Tuning an antibody Fv against a bacterial response regulator

Target sequence: MVGTIEIVMRKIAPSGSVSETVLVSLEGVDSQEATHSSDILTFPNLEIRINEQTVYNNNHPVPLTHHEFFTLLYLAQHPCRVLSKEQIYEAVWKENPEHCGAAVANVVYSLRRKIGDGYIETVIGSGYRFVGMGE

Starting Fv: VH: EVQLVESGGGLVQPGGSLRLSCAASGFTFSSSDMSWVRQAPGKGLEWVSVITDDGTISYADSVKGRFTISRHNSKNTLYLQMNSLRAEDTAVYYCARHPGDRGVWGQGTTVTVSS VL: DIVMTQSPSFLSASVGDRVTITCRASQGDNDNLAWYQQKPGKAPKLLIYAVSRLRSGVPSRFSGSGSGTEFTLTISSLQPEDFATYYCQQDDGYMRMTFGQGTKLEIK

Predicted starting complex, target first:
Amino acid sequence: MVGTIEIVMRKIAPSGSVSETVLVSLEGVDSQEATHSSDILTFPNLEIRINEQTVYNNNHPVPLTHHEFFTLLYLAQHPCRVLSKEQIYEAVWKENPEHCGAAVANVVYSLRRKIGDGYIETVIGSGYRFVGMGE
Amino acid sequence: EVQLVESGGGLVQPGGSLRLSCAASGFTFSSSDMSWVRQAPGKGLEWVSVITDDGTISYADSVKGRFTISRHNSKNTLYLQMNSLRAEDTAVYYCARHPGDRGVWGQGTTVTVSS
Amino acid sequence: DIVMTQSPSFLSASVGDRVTITCRASQGDNDNLAWYQQKPGKAPKLLIYAVSRLRSGVPSRFSGSGSGTEFTLTISSLQPEDFATYYCQQDDGYMRMTFGQGTKLEIK
Repeated sequence: MVGTIEIVMRKIAPSGSVSETVLVSLEGVDSQEATHSSDILTFPNLEIRINEQTVYNNNHPVPLTHHEFFTLLYLAQHPCRVLSKEQIYEAVWKENPEHCGAAVANVVYSLRRKIGDGYIETVIGSGYRFVGMGE
Repeated sequence: EVQLVESGGGLVQPGGSLRLSCAASGFTFSSSDMSWVRQAPGKGLEWVSVITDDGTISYADSVKGRFTISRHNSKNTLYLQMNSLRAEDTAVYYCARHPGDRGVWGQGTTVTVSS
Repeated sequence: DIVMTQSPSFLSASVGDRVTITCRASQGDNDNLAWYQQKPGKAPKLLIYAVSRLRSGVPSRFSGSGSGTEFTLTISSLQPEDFATYYCQQDDGYMRMTFGQGTKLEIK
């Protein structure tokens, strides 16, 4: 189950003949370490360990509630995408988002207290966006 | 460096009004939640109000209806409008950026409401 | 609102002592608990946030622990500069913060 990814330069002659030169070859795509790496999201001073449901900020564990962890994760899995309060609520609370606004806002408020201001950006009137920069 | 500088304190009679300002620098004010905390002479800390970056506001019950928190993001300034002042509002008023590794407080401005 | 009760309100101790200050919340699952140090005439200074996270520049002799409604600030070996008033602060009341009444730590 070990795969290889290659980046190739493909040269096509006017006659239609094709030659390929391998520029980069990457191995181990289907390894346990590759799978384990995809279960960890890493940003400046922030690490989200999905399978452990734990967060490290500046190399210190940060205790989060269930809703805090999964709100952070949902935003971080869609970096730079604006997610509405309704989208976040439905994804995290798994409920109809009819009365969701305060719940999501309170969770984001709490997250910023715990991990700092620079990761989650408010887009006024639209929702929230993960920017991943910290600081 | 992060700095918060309060101003606008002073002596005022009961029933009067006063407006406090907090000038912020050294951080992105428009992305920060801000609060006012007060401390009566010889007493402990008492939270007064908070305003989030998107303008969501909360007040302590002791000041609700009399105090108004606001912010002007382009001027990097937080405000507290205090109306119907009472003797028990006498305190040092601190402007604070919320906690986290970057939490910071100003040095405070003194409000005295004379009986 | 969440009422924060600190114990003791007053503590007398010697340099080198281990000191423990306890904070109890009236309700809630309080994961945003912070500890502040305040010296006379000065603004409060953040020591610990999110229960156990030490602010940058705060000496490692300070530590925080706890969960739910019971929290502890520990100073493992008191130094002369540690004599101050200490406050816990909770922020789990949907943006309605409360402080404990304070613990004054004096030199014996």

The target comes from a bacterial response regulator. The site includes helical residues from A105 to K114, the loop residues G116 and D117, the stretch from N57 to P63, and T122 and E135. Binder residues are marked VH or VL, and numbering runs sequentially along each chain.

All structures and outcomes here come from computer prediction, and none is measured. Each trial mutates the best design so far, called the template. The first template is the starting Fv, which has no reliable placement on the target.

Q: Trial 1 makes VH R97T in CDR-H3, where the arginine has no assignable contacts. Is this predicted to improve or worsen binding?

A: Worsen it, so the template stays. The variant has no reliable placement either, so contacts cannot explain the loss.

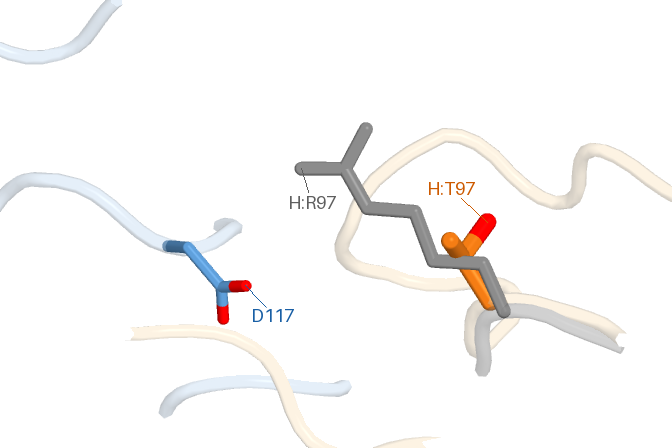
VH R97T near target D117, with the old side chain gray, the new one orange and target residues blue. Here and below, any dashes link polar atoms that lie close in one sampled model; the discussion ignores those that don't recur across predictions.

Q: Trial 2 pairs VH R102L in CDR-H3 with VL R53N in CDR-L2, neither arginine having a known partner. Is that a predicted help, a hindrance, or neither?

A: Neither, really, and the template stays. VH L102 makes no lasting contact and VL N53 only grazes target H60 and V62, which probably adds too little to matter.

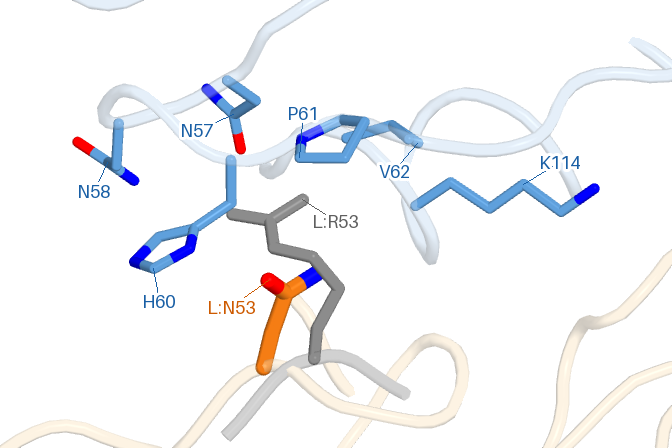
VL R53N near target N57, H60 and V62.

Q: Trial 3 makes VH D53Y in CDR-H2 and VL Y94F in CDR-L3, again with no contacts to go on. Would predicted binding get stronger?

A: No, it would weaken, and both are dropped. The Fv remains unsettled on the target, leaving the cause unclear.

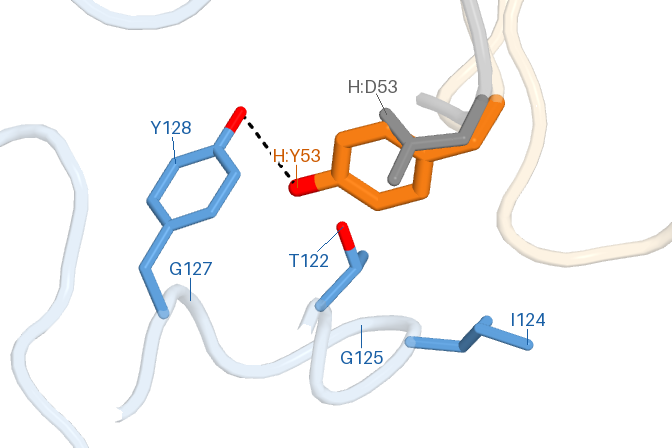
VH D53Y near target T122, I124 and Y128, with the old binder laid onto the new pose.

Q: Trial 4 makes VH T52I in CDR-H2 and VH P99A in CDR-H3, both without established contacts. Does this improve predicted binding?

A: Yes, and this becomes the template. The Fv now has a definite placement, with VH I52 against target Y109 and VH A99 brushing target R112, G116 and D117. A greasier side chain may suit the tyrosine ring, and removing proline may free the loop, but the two effects cannot be separated.

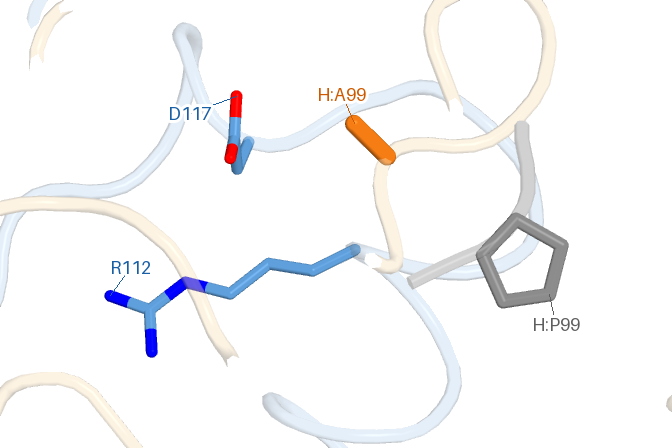
VH P99A near target R112 and D117, with the old binder laid onto the new pose.

Q: Trial 5 makes VL D91E and M95L in CDR-L3. Both old residues lie against target Y109, and VL D91 also hydrogen-bonds to it and forms a salt bridge with target R113. How does the variant compare with the template?

A: It is predicted to bind more weakly and is dropped. Its placement becomes uncertain. Charge and hydrophobicity are conserved, so the longer acid or the branched leucine may simply fit poorly.

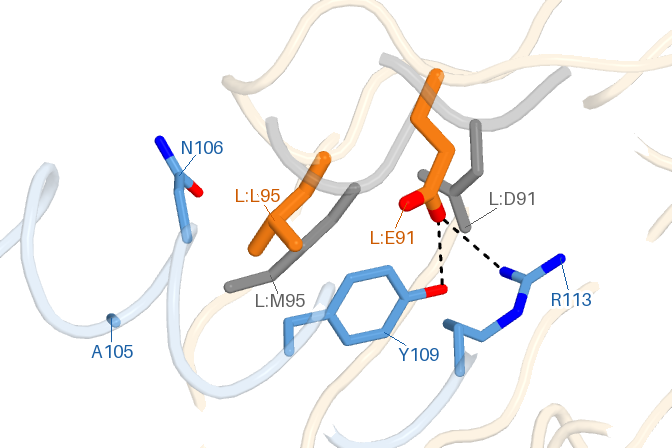
VL D91E and M95L near target Y109 and R113.

Q: Trial 6 makes VH S32N and D33L in CDR-H1. The serine hydrogen-bonds to target D117, while the aspartate skims target Y109, R112 and D117. Does predicted binding improve or worsen?

A: It worsens, and the template stays. No dependable pose remains. Disturbing the serine's bond or removing an acid near target R112 could each be responsible.

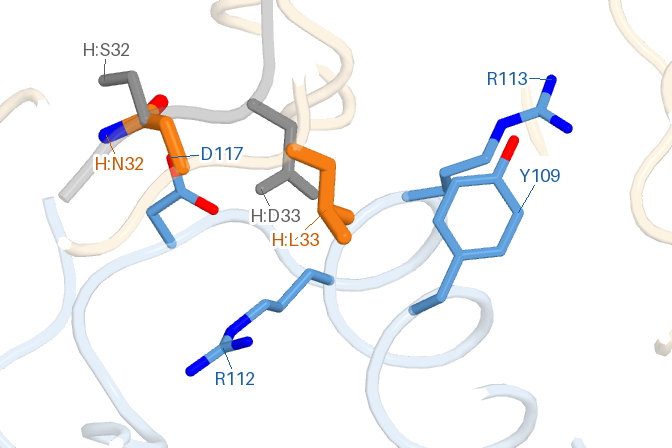
VH S32N and D33L near target Y109, R112 and D117.

Q: Trial 7 combines VH D33P, VH D53E and VL D91Y. VH D33 lightly contacts target Y109, R112 and D117; VH D53 bonds to target R112 and T122; VL D91 engages target Y109 and R113. Help, hindrance, or neither?

A: A large predicted hindrance, so all are dropped. The pose becomes unreliable. Altering three acids near the target's arginines may disrupt charge pairing, though no single mutation can be blamed.

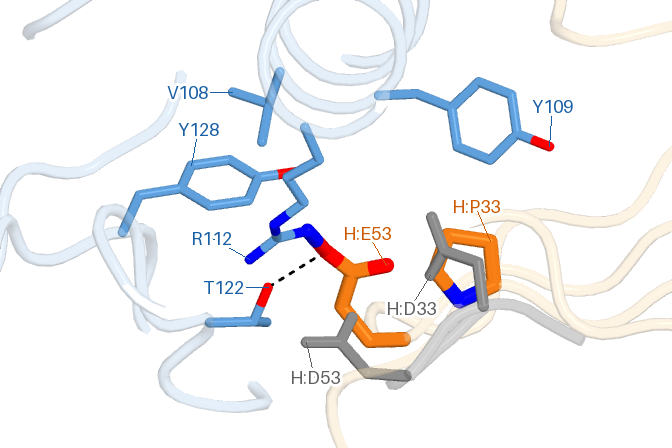
VH D33P and D53E near target Y109, R112 and T122.

Q: Trial 8 makes VH S32V and, in CDR-H2, VH D54G. The serine bonds to target D117, and the aspartate just reaches target T122 and I124. Would modelled binding get stronger?

A: No, it would weaken, and the template stays. VH V32 rests on target D117 but cannot hydrogen-bond through its side chain, and VH G54 grazes target T122. VH gains contacts with target R112 and A105, while VL loses some with target K114, V62 and N106. The missing serine bond and those VL losses plausibly outweigh the gains.

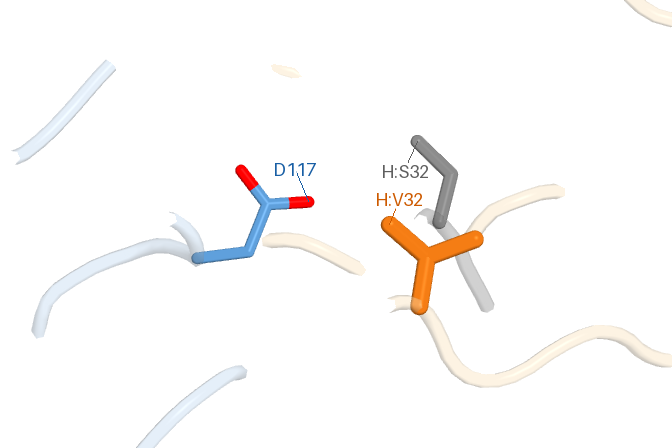
VH S32V beside target D117.

Q: Trial 9 makes VL R53F. The arginine hydrogen-bonds to the backbone of target N57 and lies along target N57, H60 and V62. Does this improve predicted binding?

A: No, it makes it worse and is dropped. The ring sits on target P61 and P63 instead, and VH R102 loses contact with target E135. A rigid ring may be unable to follow the surface the arginine covered.

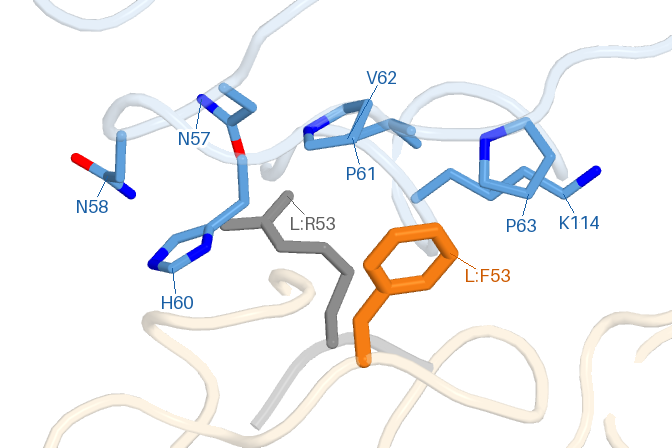
VL R53F near target N57, H60, P61, V62 and P63.

Q: Trial 10 makes VH A99Q and VL R53Y. The alanine brushes target R112, G116 and D117, and the arginine contacts target N57, H60 and V62. How does the variant compare?

A: It is predicted to bind more weakly, so the template stays. VH Q99 meets target D117, and VL Y53 covers target H60, P61 and P63. VL N30 gains a hydrogen bond to target S110, but VL N32 leaves target K114. Like phenylalanine, tyrosine misses target V62, which makes the ring a suspect without clearing the glutamine.

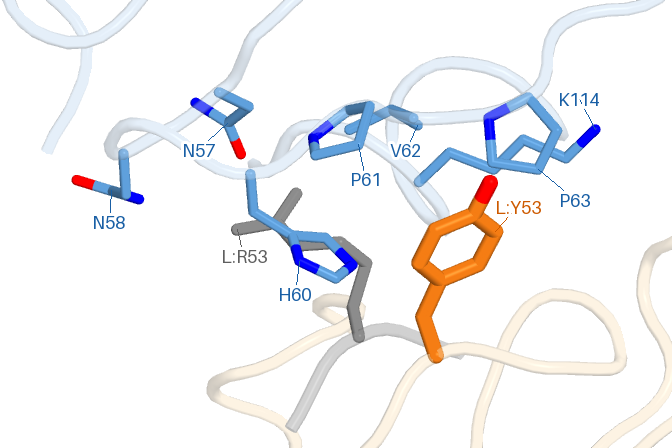
VL R53Y near target H60, P61, V62 and P63.

Q: Trial 11 makes VH S32D and, in CDR-L3, VL Q89S. The serine bonds to target D117, while the glutamine has no persistent contact. Does predicted binding improve or worsen?

A: It worsens greatly, and both are dropped. The Fv no longer settles reliably. Repulsion between the new acid and target D117 is a likely cause, although VL Q89S may contribute.

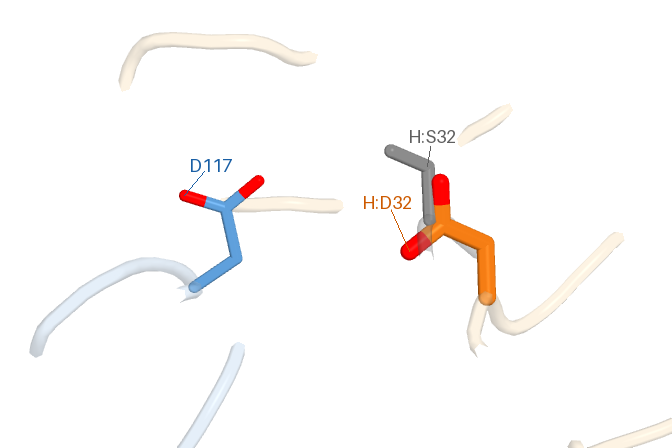
VH S32D beside target D117.

Q: Trial 12 makes VH R102K and VL R53I. The first arginine rests on target E135, and the second on target N57, H60 and V62. Help, hindrance, or neither?

A: A predicted help, giving a new template. VH K102 stays on target E135, and VL I53 keeps target H60 and V62 while giving up N57. Elsewhere, VL N30 and Q89 gain hydrogen bonds to target S110 and R113 respectively, and VL M95 reaches target A105. An aliphatic side chain may seat VL better than a ring, though the lysine could share the credit.

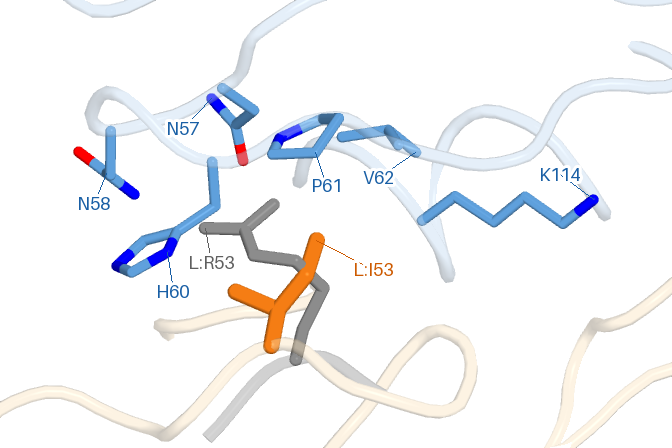
VL R53I near target N57, H60 and V62.

Q: Trial 13 makes VH I52V, VH A99V and VL Y94H. The isoleucine lies on target Y109, the alanine skims target R112, R113, G116 and D117, and the tyrosine grazes target N106. Would predicted binding get stronger?

A: Yes, and all three enter the template. VH V52 keeps target Y109, VL H94 still only grazes target N106, and VH V99 now presses on target G116 and D117. Filling that small gap is a plausible explanation, but the valine is not tested alone.

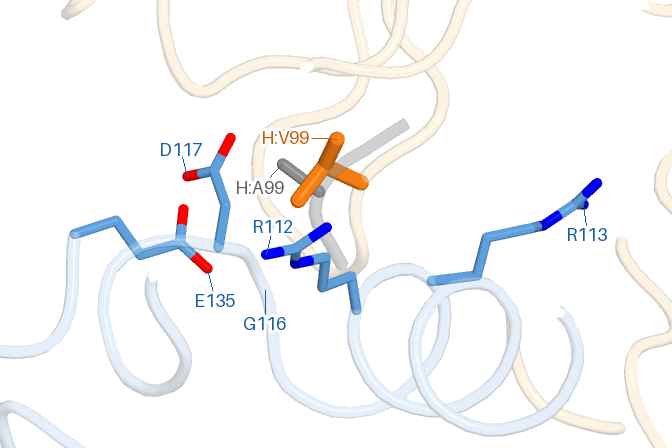
VH A99V near target R113, G116 and D117.

Q: Trial 14 makes VL I53M, where isoleucine sits on target H60 and V62. Does this improve predicted binding?

A: No, it is roughly neutral, so isoleucine stays. Methionine covers the same two residues, suggesting that either aliphatic shape will do.

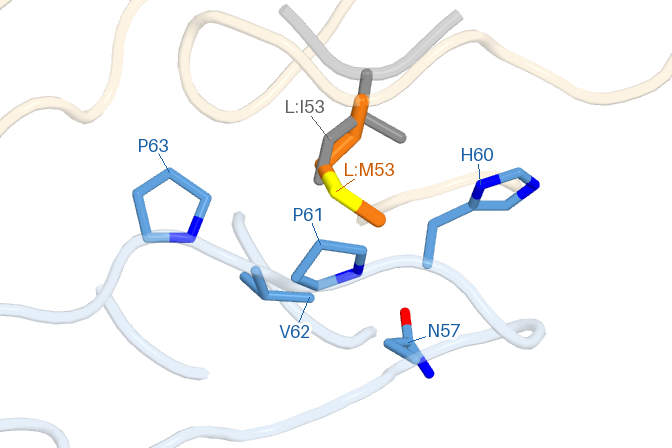
VL I53M near target H60 and V62.

Q: Trial 15 makes VL D91F. The aspartate hydrogen-bonds to and rests on target Y109, and forms a salt bridge with target R113. How does the variant compare?

A: It is predicted to bind more tightly and becomes the template. VL F91 lies against target R113, which gains a salt bridge with VH D33 and a hydrogen bond to the VH H98 backbone. VL Q89 loses its bond to that arginine, and VH V99 leaves target G116. The ring probably supports the arginine while VH takes over the charge pairing. The similar tyrosine in trial 7 came with other mutations, including the loss of VH D33.

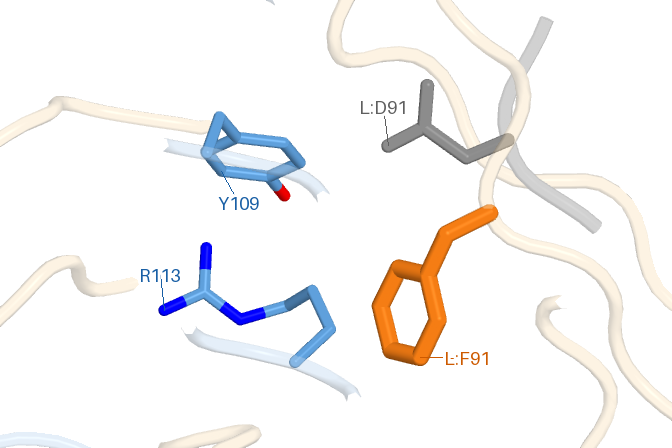
VL D91F near target Y109 and R113.

The best design overall carries VH T52V, P99V and R102K with VL R53I, D91F and Y94H. It has a confidently modelled interface and is predicted to bind far better than the start.

Final Fv: VH: EVQLVESGGGLVQPGGSLRLSCAASGFTFSSSDMSWVRQAPGKGLEWVSVIVDDGTISYADSVKGRFTISRHNSKNTLYLQMNSLRAEDTAVYYCARHVGDKGVWGQGTTVTVSS VL: DIVMTQSPSFLSASVGDRVTITCRASQGDNDNLAWYQQKPGKAPKLLIYAVSILRSGVPSRFSGSGSGTEFTLTISSLQPEDFATYYCQQFDGHMRMTFGQGTKLEIK

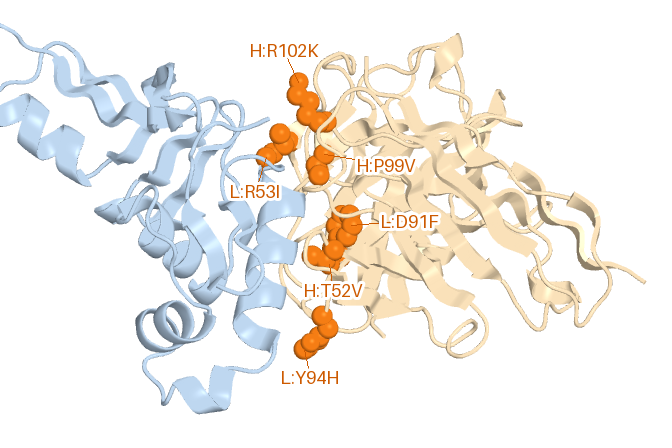
The final complex, with the target pale blue, the binder pale orange and side chains that differ from the start as orange spheres.

The predictions favor a binder that surrounds target Y109 and R113. Target Y109 takes hydrophobic side chains at VH 50, VH 52 and VL 95. Target R113 takes phenylalanine at VL 91, aspartate at VH 33 and backbone bonds from VH 98 and 100. VH D53 pairs with target R112 and T122. Around target D117, the favored set is serine at VH 32, valine at VH 99 and arginine at VH 97, which also bridges to target E135. VL N30, N32 and Y49 hold target S110, K114, N57 and N58 between them, and VL 53 suits isoleucine or methionine beside target H60.

The predictions disfavor aromatic rings at VL 53 and threonine at VH 97. Less certainly, since these mutations only appear in combinations, they argue against replacing VH D33, D53 or S32, especially by putting an acid next to target D117.